User: What is the target?

Advisor: It is a BMC domain-containing protein from Bacillaceae, possibly just one domain of it. Such domains typically build the shells of bacterial microcompartments.

User: The binder is a nanobody, and both chains are numbered sequentially, with no antibody scheme.

Target: MKRSLGLIEVIGTVTAMIAIDAMSKHAFVEVIKVEEAGSGLLTIMIEGDLASVQAALEVGATQASHHGEVVTMKSIPKPDDKMYGKLIPDKEGDSA

Starting binder: QVQLQESGGGLVQPGGSLRLSCAASGSISSKTLVGWYRQAPGKQREPVAISVSSDNTIYAEPVKGRFTISRDNAQNKVYLQMNSLKPEDTAVYYCWLIDRATRSESWGQGTQVTVSS

Where is the site?

Advisor: It covers the target's helical face from Thr13 to Lys25, the following loop and the strand from Glu30 to Glu36, plus Arg3 and Leu42. All structures and effects on binding here are a prediction model's presumably reasonable guesses, not measurements. Each variant is compared with the incumbent, the best design so far.

User: Does phenylalanine in place of Leu33, in CDR1, sacrifice predicted binding strength?

Advisor: Yes, predicted strength is sacrificed. The binder's Leu33 rests against target Val31, whereas the variant cannot be placed confidently on the target. The rigid ring may fit poorly. The starting design remains the incumbent.

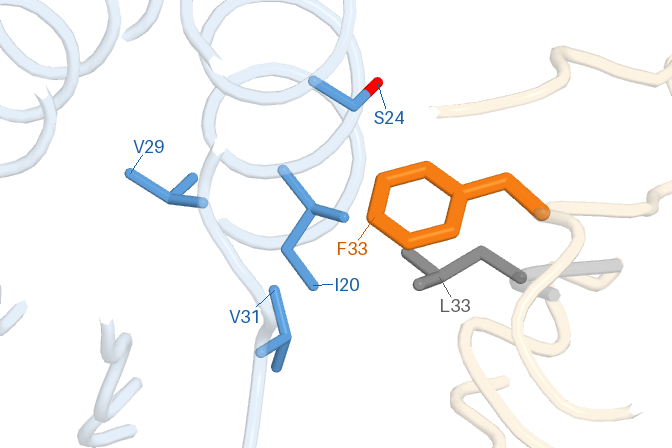
Phenylalanine (orange) in place of Leu33 (gray), with target Ile20, Ser24, Val29 and Val31 (blue). In every panel, a dashed line is a polar contact in that particular model; some don't hold up in repeat predictions, and the text doesn't count them.

User: Is arginine in place of Lys31, also in CDR1, predicted to enhance binding?

Advisor: Yes, it enhances predicted binding and joins the incumbent. Lysine only grazes target Glu30. Arginine packs against it and forms salt bridges with both Glu30 and target Glu47, while binder Arg103 gains contact with target Ala27. The longer reach and broad charged tip probably outweigh the like charge of target Arg3 nearby.

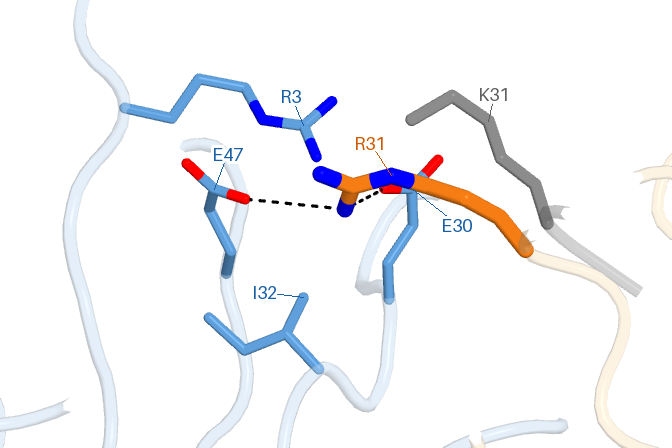
Arginine in place of Lys31, with target Arg3, Glu30 and Glu47.

User: With glutamine in place of Arg100, in CDR3, is the binder expected to bind less or more avidly?

Advisor: More avidly, in the model, so the substitution is kept. Arginine hardly reaches target Glu30. Glutamine lies against Glu30 and Val31 and hydrogen-bonds to the Val31 backbone, suggesting that a neutral amide suits this strand's edge.

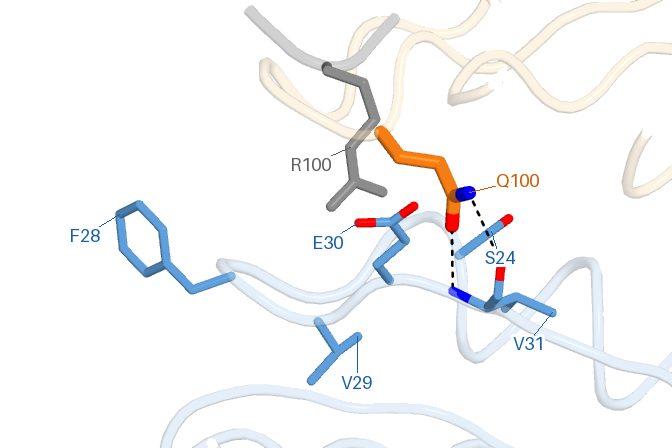
Glutamine in place of Arg100, with target Val29, Glu30 and Val31.

User: Does the variant with glutamine in place of Asn56, in CDR2, show enhanced predicted affinity?

Advisor: No, predicted affinity is diminished. Asparagine both packs against target Val34 and hydrogen-bonds to its backbone. Glutamine keeps the bond but leans on target Lys33 instead, so its extra length may spoil a close fit.

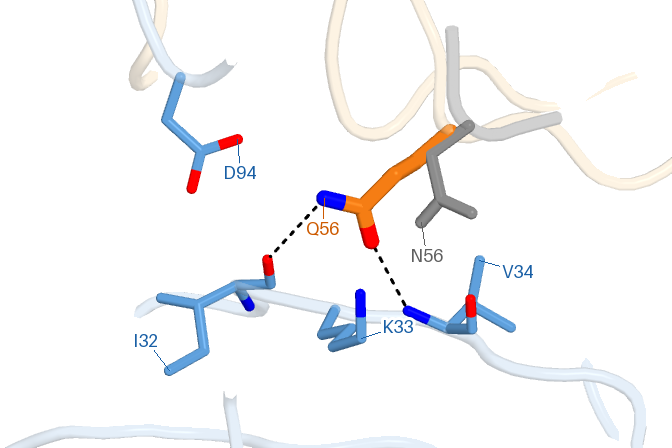
Glutamine in place of Asn56, with target Ile32, Lys33 and Val34.

User: Is the variant with serine in place of Asn56 modelled to bind less well?

Advisor: Yes, less well in the prediction. Serine also keeps the bond to target Val34 without packing against it. Apparently the bond alone is not enough, and Asn56 stays.

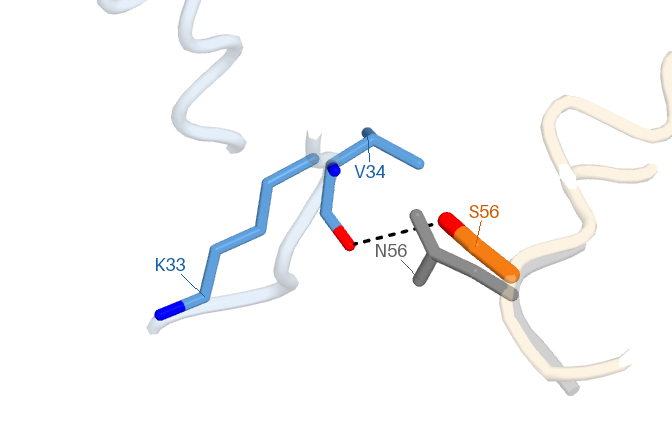
Serine in place of Asn56, with target Lys33 and Val34.

User: Does lysine in place of Gln100 sacrifice computed binding strength?

Advisor: Yes, computed strength falls. Lysine forms a salt bridge with target Glu30, and binder Leu33 gains contact with target Ile20, but glutamine's packing and its bond to the target's Val31 backbone disappear. Pairing charges seems a poor trade for that fit.

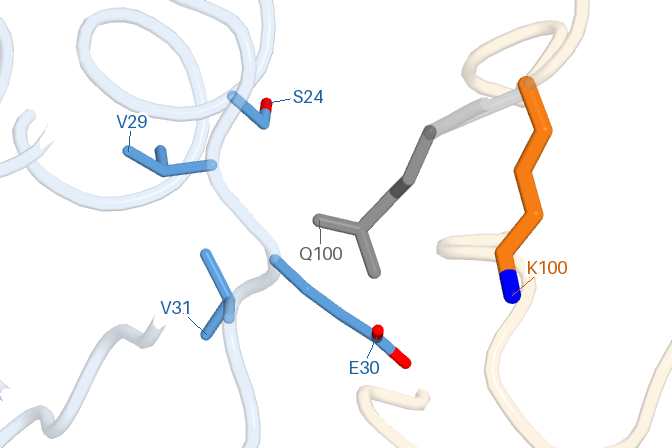
Lysine in place of Gln100, with target Glu30 and Val31.

User: Is glutamate in place of Gln100 predicted to enhance binding?

Advisor: No, it greatly reduces predicted binding. Glutamate holds no lasting contact with the target. Binder Leu33 shifts from target Val31 to Ile20, binder Ile98 loses target Lys25, and binder Arg31 leaves the vicinity of target Arg3. Though shaped like glutamine, glutamate cannot donate a side-chain hydrogen bond and is probably repelled by target Glu30.

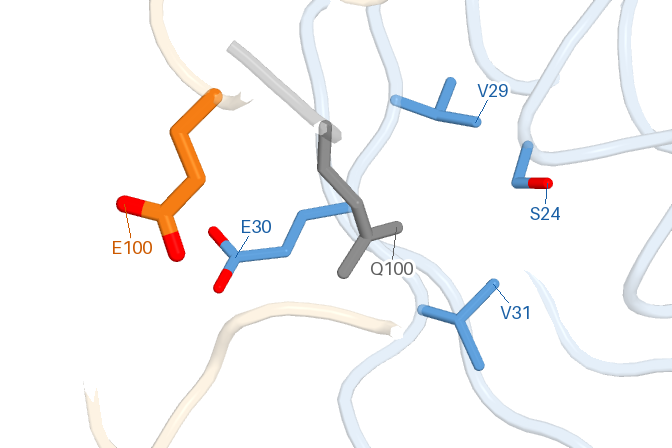
Glutamate in place of Gln100, with target Glu30 and Val31.

User: Is the variant with alanine in place of Ile50, in CDR2, expected to bind less or more avidly?

Advisor: Less avidly, by prediction. Isoleucine covers Met17 and Ile20 on the target helix, while alanine reaches only Met17. Binder Ile58 loses Met17, and binder Tyr37 gains it but gives up its hydrogen bond to target Asp21. Isoleucine's bulk seems to fill this hydrophobic patch and position its neighbours.

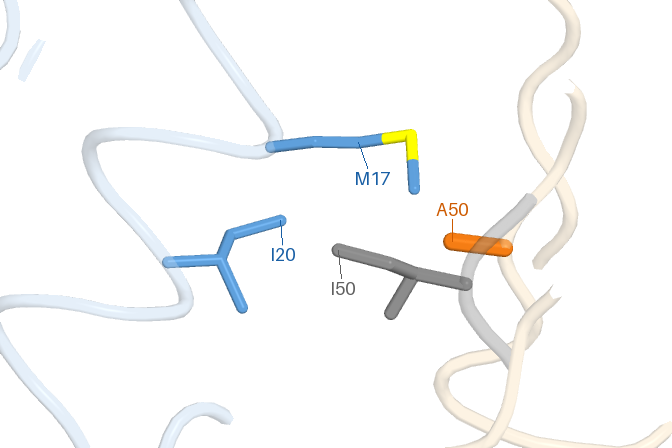
Alanine in place of Ile50, with target Met17 and Ile20.

User: Does methionine in place of Asn56 give enhanced modelled affinity?

Advisor: No, modelled affinity is diminished. Methionine spreads over target Ile32, Lys33 and Val34, but the backbone hydrogen bond is gone. Binder Val52 also loses target Ile32, and binder Ile58 loses target Leu42. Broader packing apparently does not compensate.

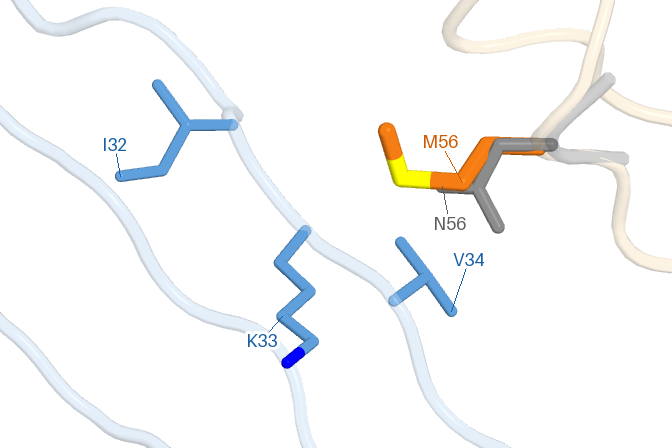
Methionine in place of Asn56, with target Ile32, Lys33 and Val34.

User: Is the variant with glutamate in place of Leu33 predicted to bind less well?

Advisor: Yes, far less well in the prediction. Leucine's contact with target Val31 gives way to a complex with no reliable arrangement. A charge is probably costly against this nonpolar surface. Given the phenylalanine result, shape seems to matter too.

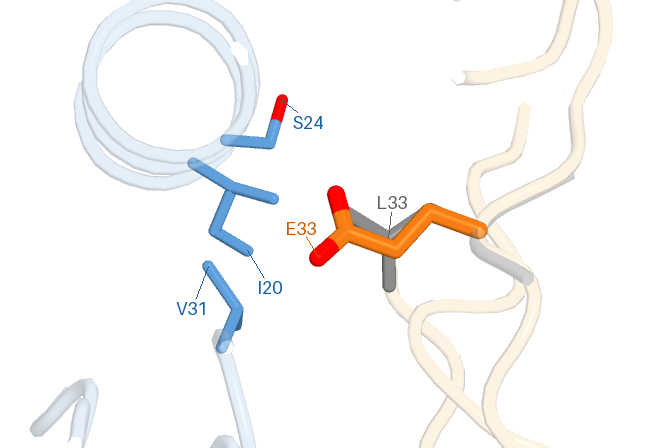
Glutamate in place of Leu33, laid onto the incumbent's pose, with target Ile20, Ser24 and Val31.

User: Does lysine in place of Arg103, in CDR3, sacrifice predicted binding strength?

Advisor: No, predicted strength improves, and the incumbent takes on Lys103. Arginine lies against target Lys25 and Ala27, whereas lysine hydrogen-bonds to the backbone of target Ser24, Ala27 and Val29. Its compact ammonium tip probably fits among the carbonyl oxygens exposed where the helix ends.

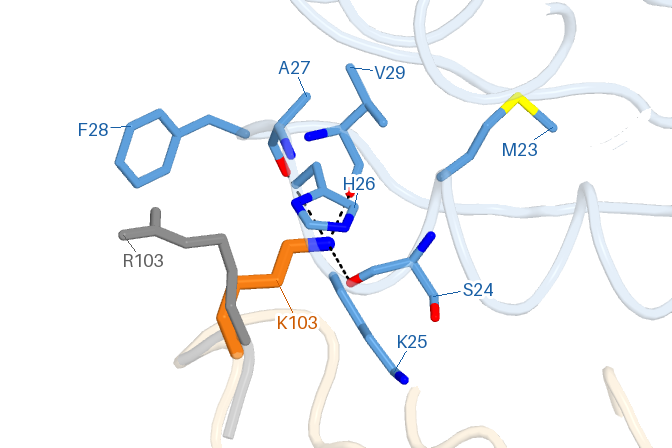
Lysine in place of Arg103, with target Ser24, Lys25, Ala27 and Val29.

User: Is tyrosine in place of Ile58, in CDR2, expected to enhance binding?

Advisor: No, it sharply reduces expected binding. Isoleucine nestles among target Thr13, Met17, Val34 and Leu42, between helix and strands. With tyrosine the model finds no dependable docking, perhaps because the ring is too large for that space.

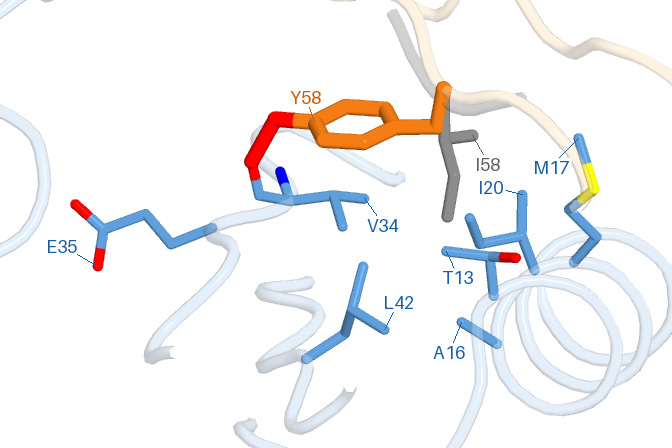
Tyrosine in place of Ile58, with target Thr13, Met17, Val34 and Leu42.

User: With threonine in place of Glu105, in CDR3, is the binder predicted to bind less or more avidly?

Advisor: Much less avidly, in the model. Glutamate packs against target Lys25 and forms a salt bridge with it, while the short, neutral threonine only brushes it. Binder Lys103 picks up contact with Lys25, but the lost bridge probably matters more, even though glutamate sits near the like-charged target Asp21.

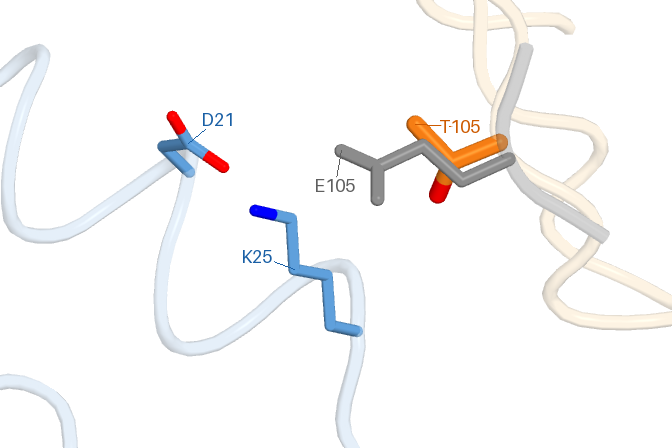
Threonine in place of Glu105, with target Asp21 and Lys25.

User: Does the variant with phenylalanine in place of Trp96, in CDR3, show enhanced computed affinity?

Advisor: No, computed affinity is greatly diminished. Tryptophan only skims target Asp21 and Ser24, and phenylalanine makes no persistent contact. Such light contacts do not explain so large a loss.

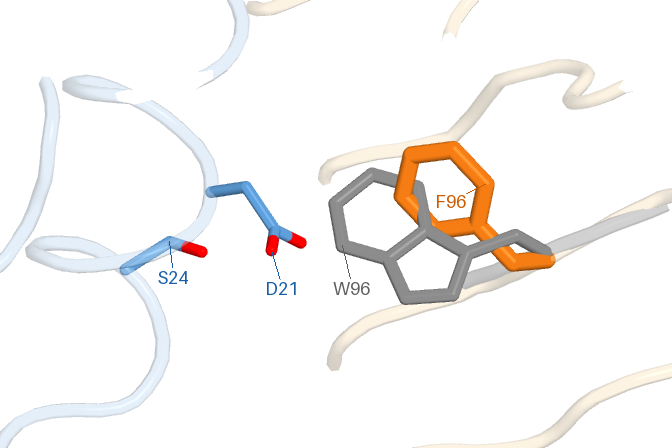
Phenylalanine in place of Trp96, with target Asp21 and Ser24.

User: Is the variant with alanine in place of Trp96 expected to bind less well?

Advisor: Yes, it is expected to bind far less well. Alanine likewise loses tryptophan's light touch on the target, and binder Glu105 is no longer close to target Asp21. Since both smaller residues fare poorly, tryptophan may brace the binder's own CDR3, though the contacts cannot establish that.

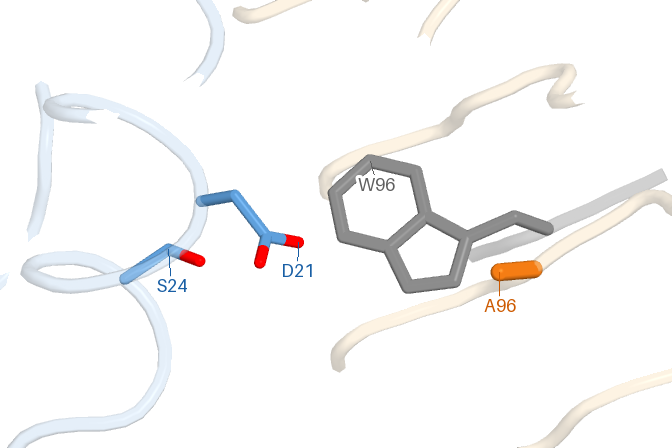
Alanine in place of Trp96, with target Asp21 and Ser24.

User: Does aspartate in place of Asn56 sacrifice modelled binding strength?

Advisor: Yes, modelled strength drops. Asparagine in the incumbent touches target Lys33 and Val34. Aspartate keeps Lys33 but loses both the packing and the backbone bond at Val34, although binder Val52 gains contact there. The bond may need asparagine's hydrogen donor. Of the residues tried here, only asparagine both bonds to and packs against Val34.

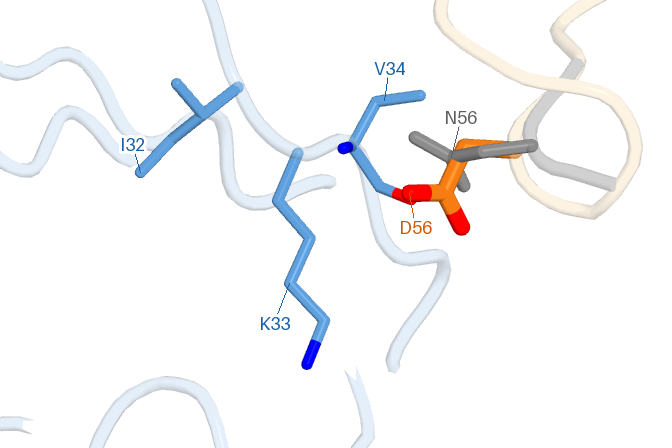
Aspartate in place of Asn56, with target Lys33 and Val34.

User: Is alanine in place of Ile98, in CDR3, predicted to enhance binding?

Advisor: No, it reduces predicted binding substantially. Isoleucine presses against target Ser24 and Lys25, while alanine scarcely reaches Ser24. Even these polar residues offer carbon surface, which a methyl group seems too small to cover.

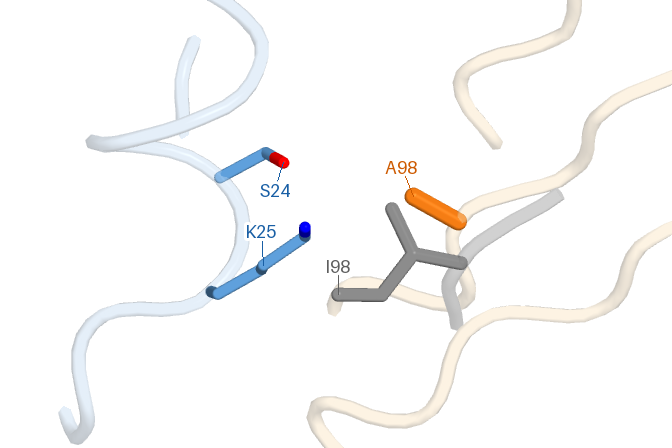
Alanine in place of Ile98, with target Ser24 and Lys25.

User: Which design is best overall?

Advisor: The one with arginine in place of Lys31, glutamine in place of Arg100 and lysine in place of Arg103. It is predicted to bind far better than the starting design, with a confidently modelled interface.

Final binder: QVQLQESGGGLVQPGGSLRLSCAASGSISSRTLVGWYRQAPGKQREPVAISVSSDNTIYAEPVKGRFTISRDNAQNKVYLQMNSLKPEDTAVYYCWLIDQATKSESWGQGTQVTVSS

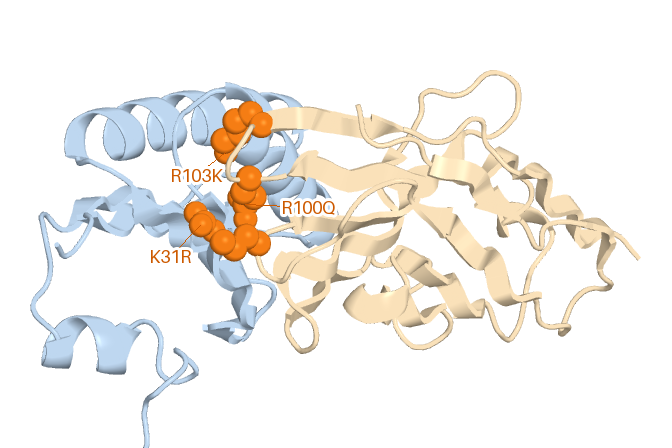
The final complex, with the target pale blue, the binder pale orange and the substituted side chains as orange spheres.

User: What does this target want from a binder?

Advisor: The predictions favor aliphatic packing on the target helix: binder Ile50 over Met17 and Ile20, Ile58 between Met17 and the strands, and Ile98 against Ser24 and Lys25. They also favor polar side chains that fit the target's backbone: binder Asn56 at Val34, Gln100 at Val31 and Lys103 at the helix's end. Among charged pairs, they favor binder Arg31 with target Glu30 and binder Glu105 with target Lys25. Binder Tyr37, Pro47, Val52, Tyr59, Glu61 and Lys64 also make contacts, but no variant tests them.

The predictions argue for keeping binder Leu33 and Trp96, despite their sparse contacts. They disfavor an aromatic ring at binder position 33 or 58, an acid at 33, 56 or 100, a positive charge at 100, and smaller side chains at 50, 96, 98 or 105.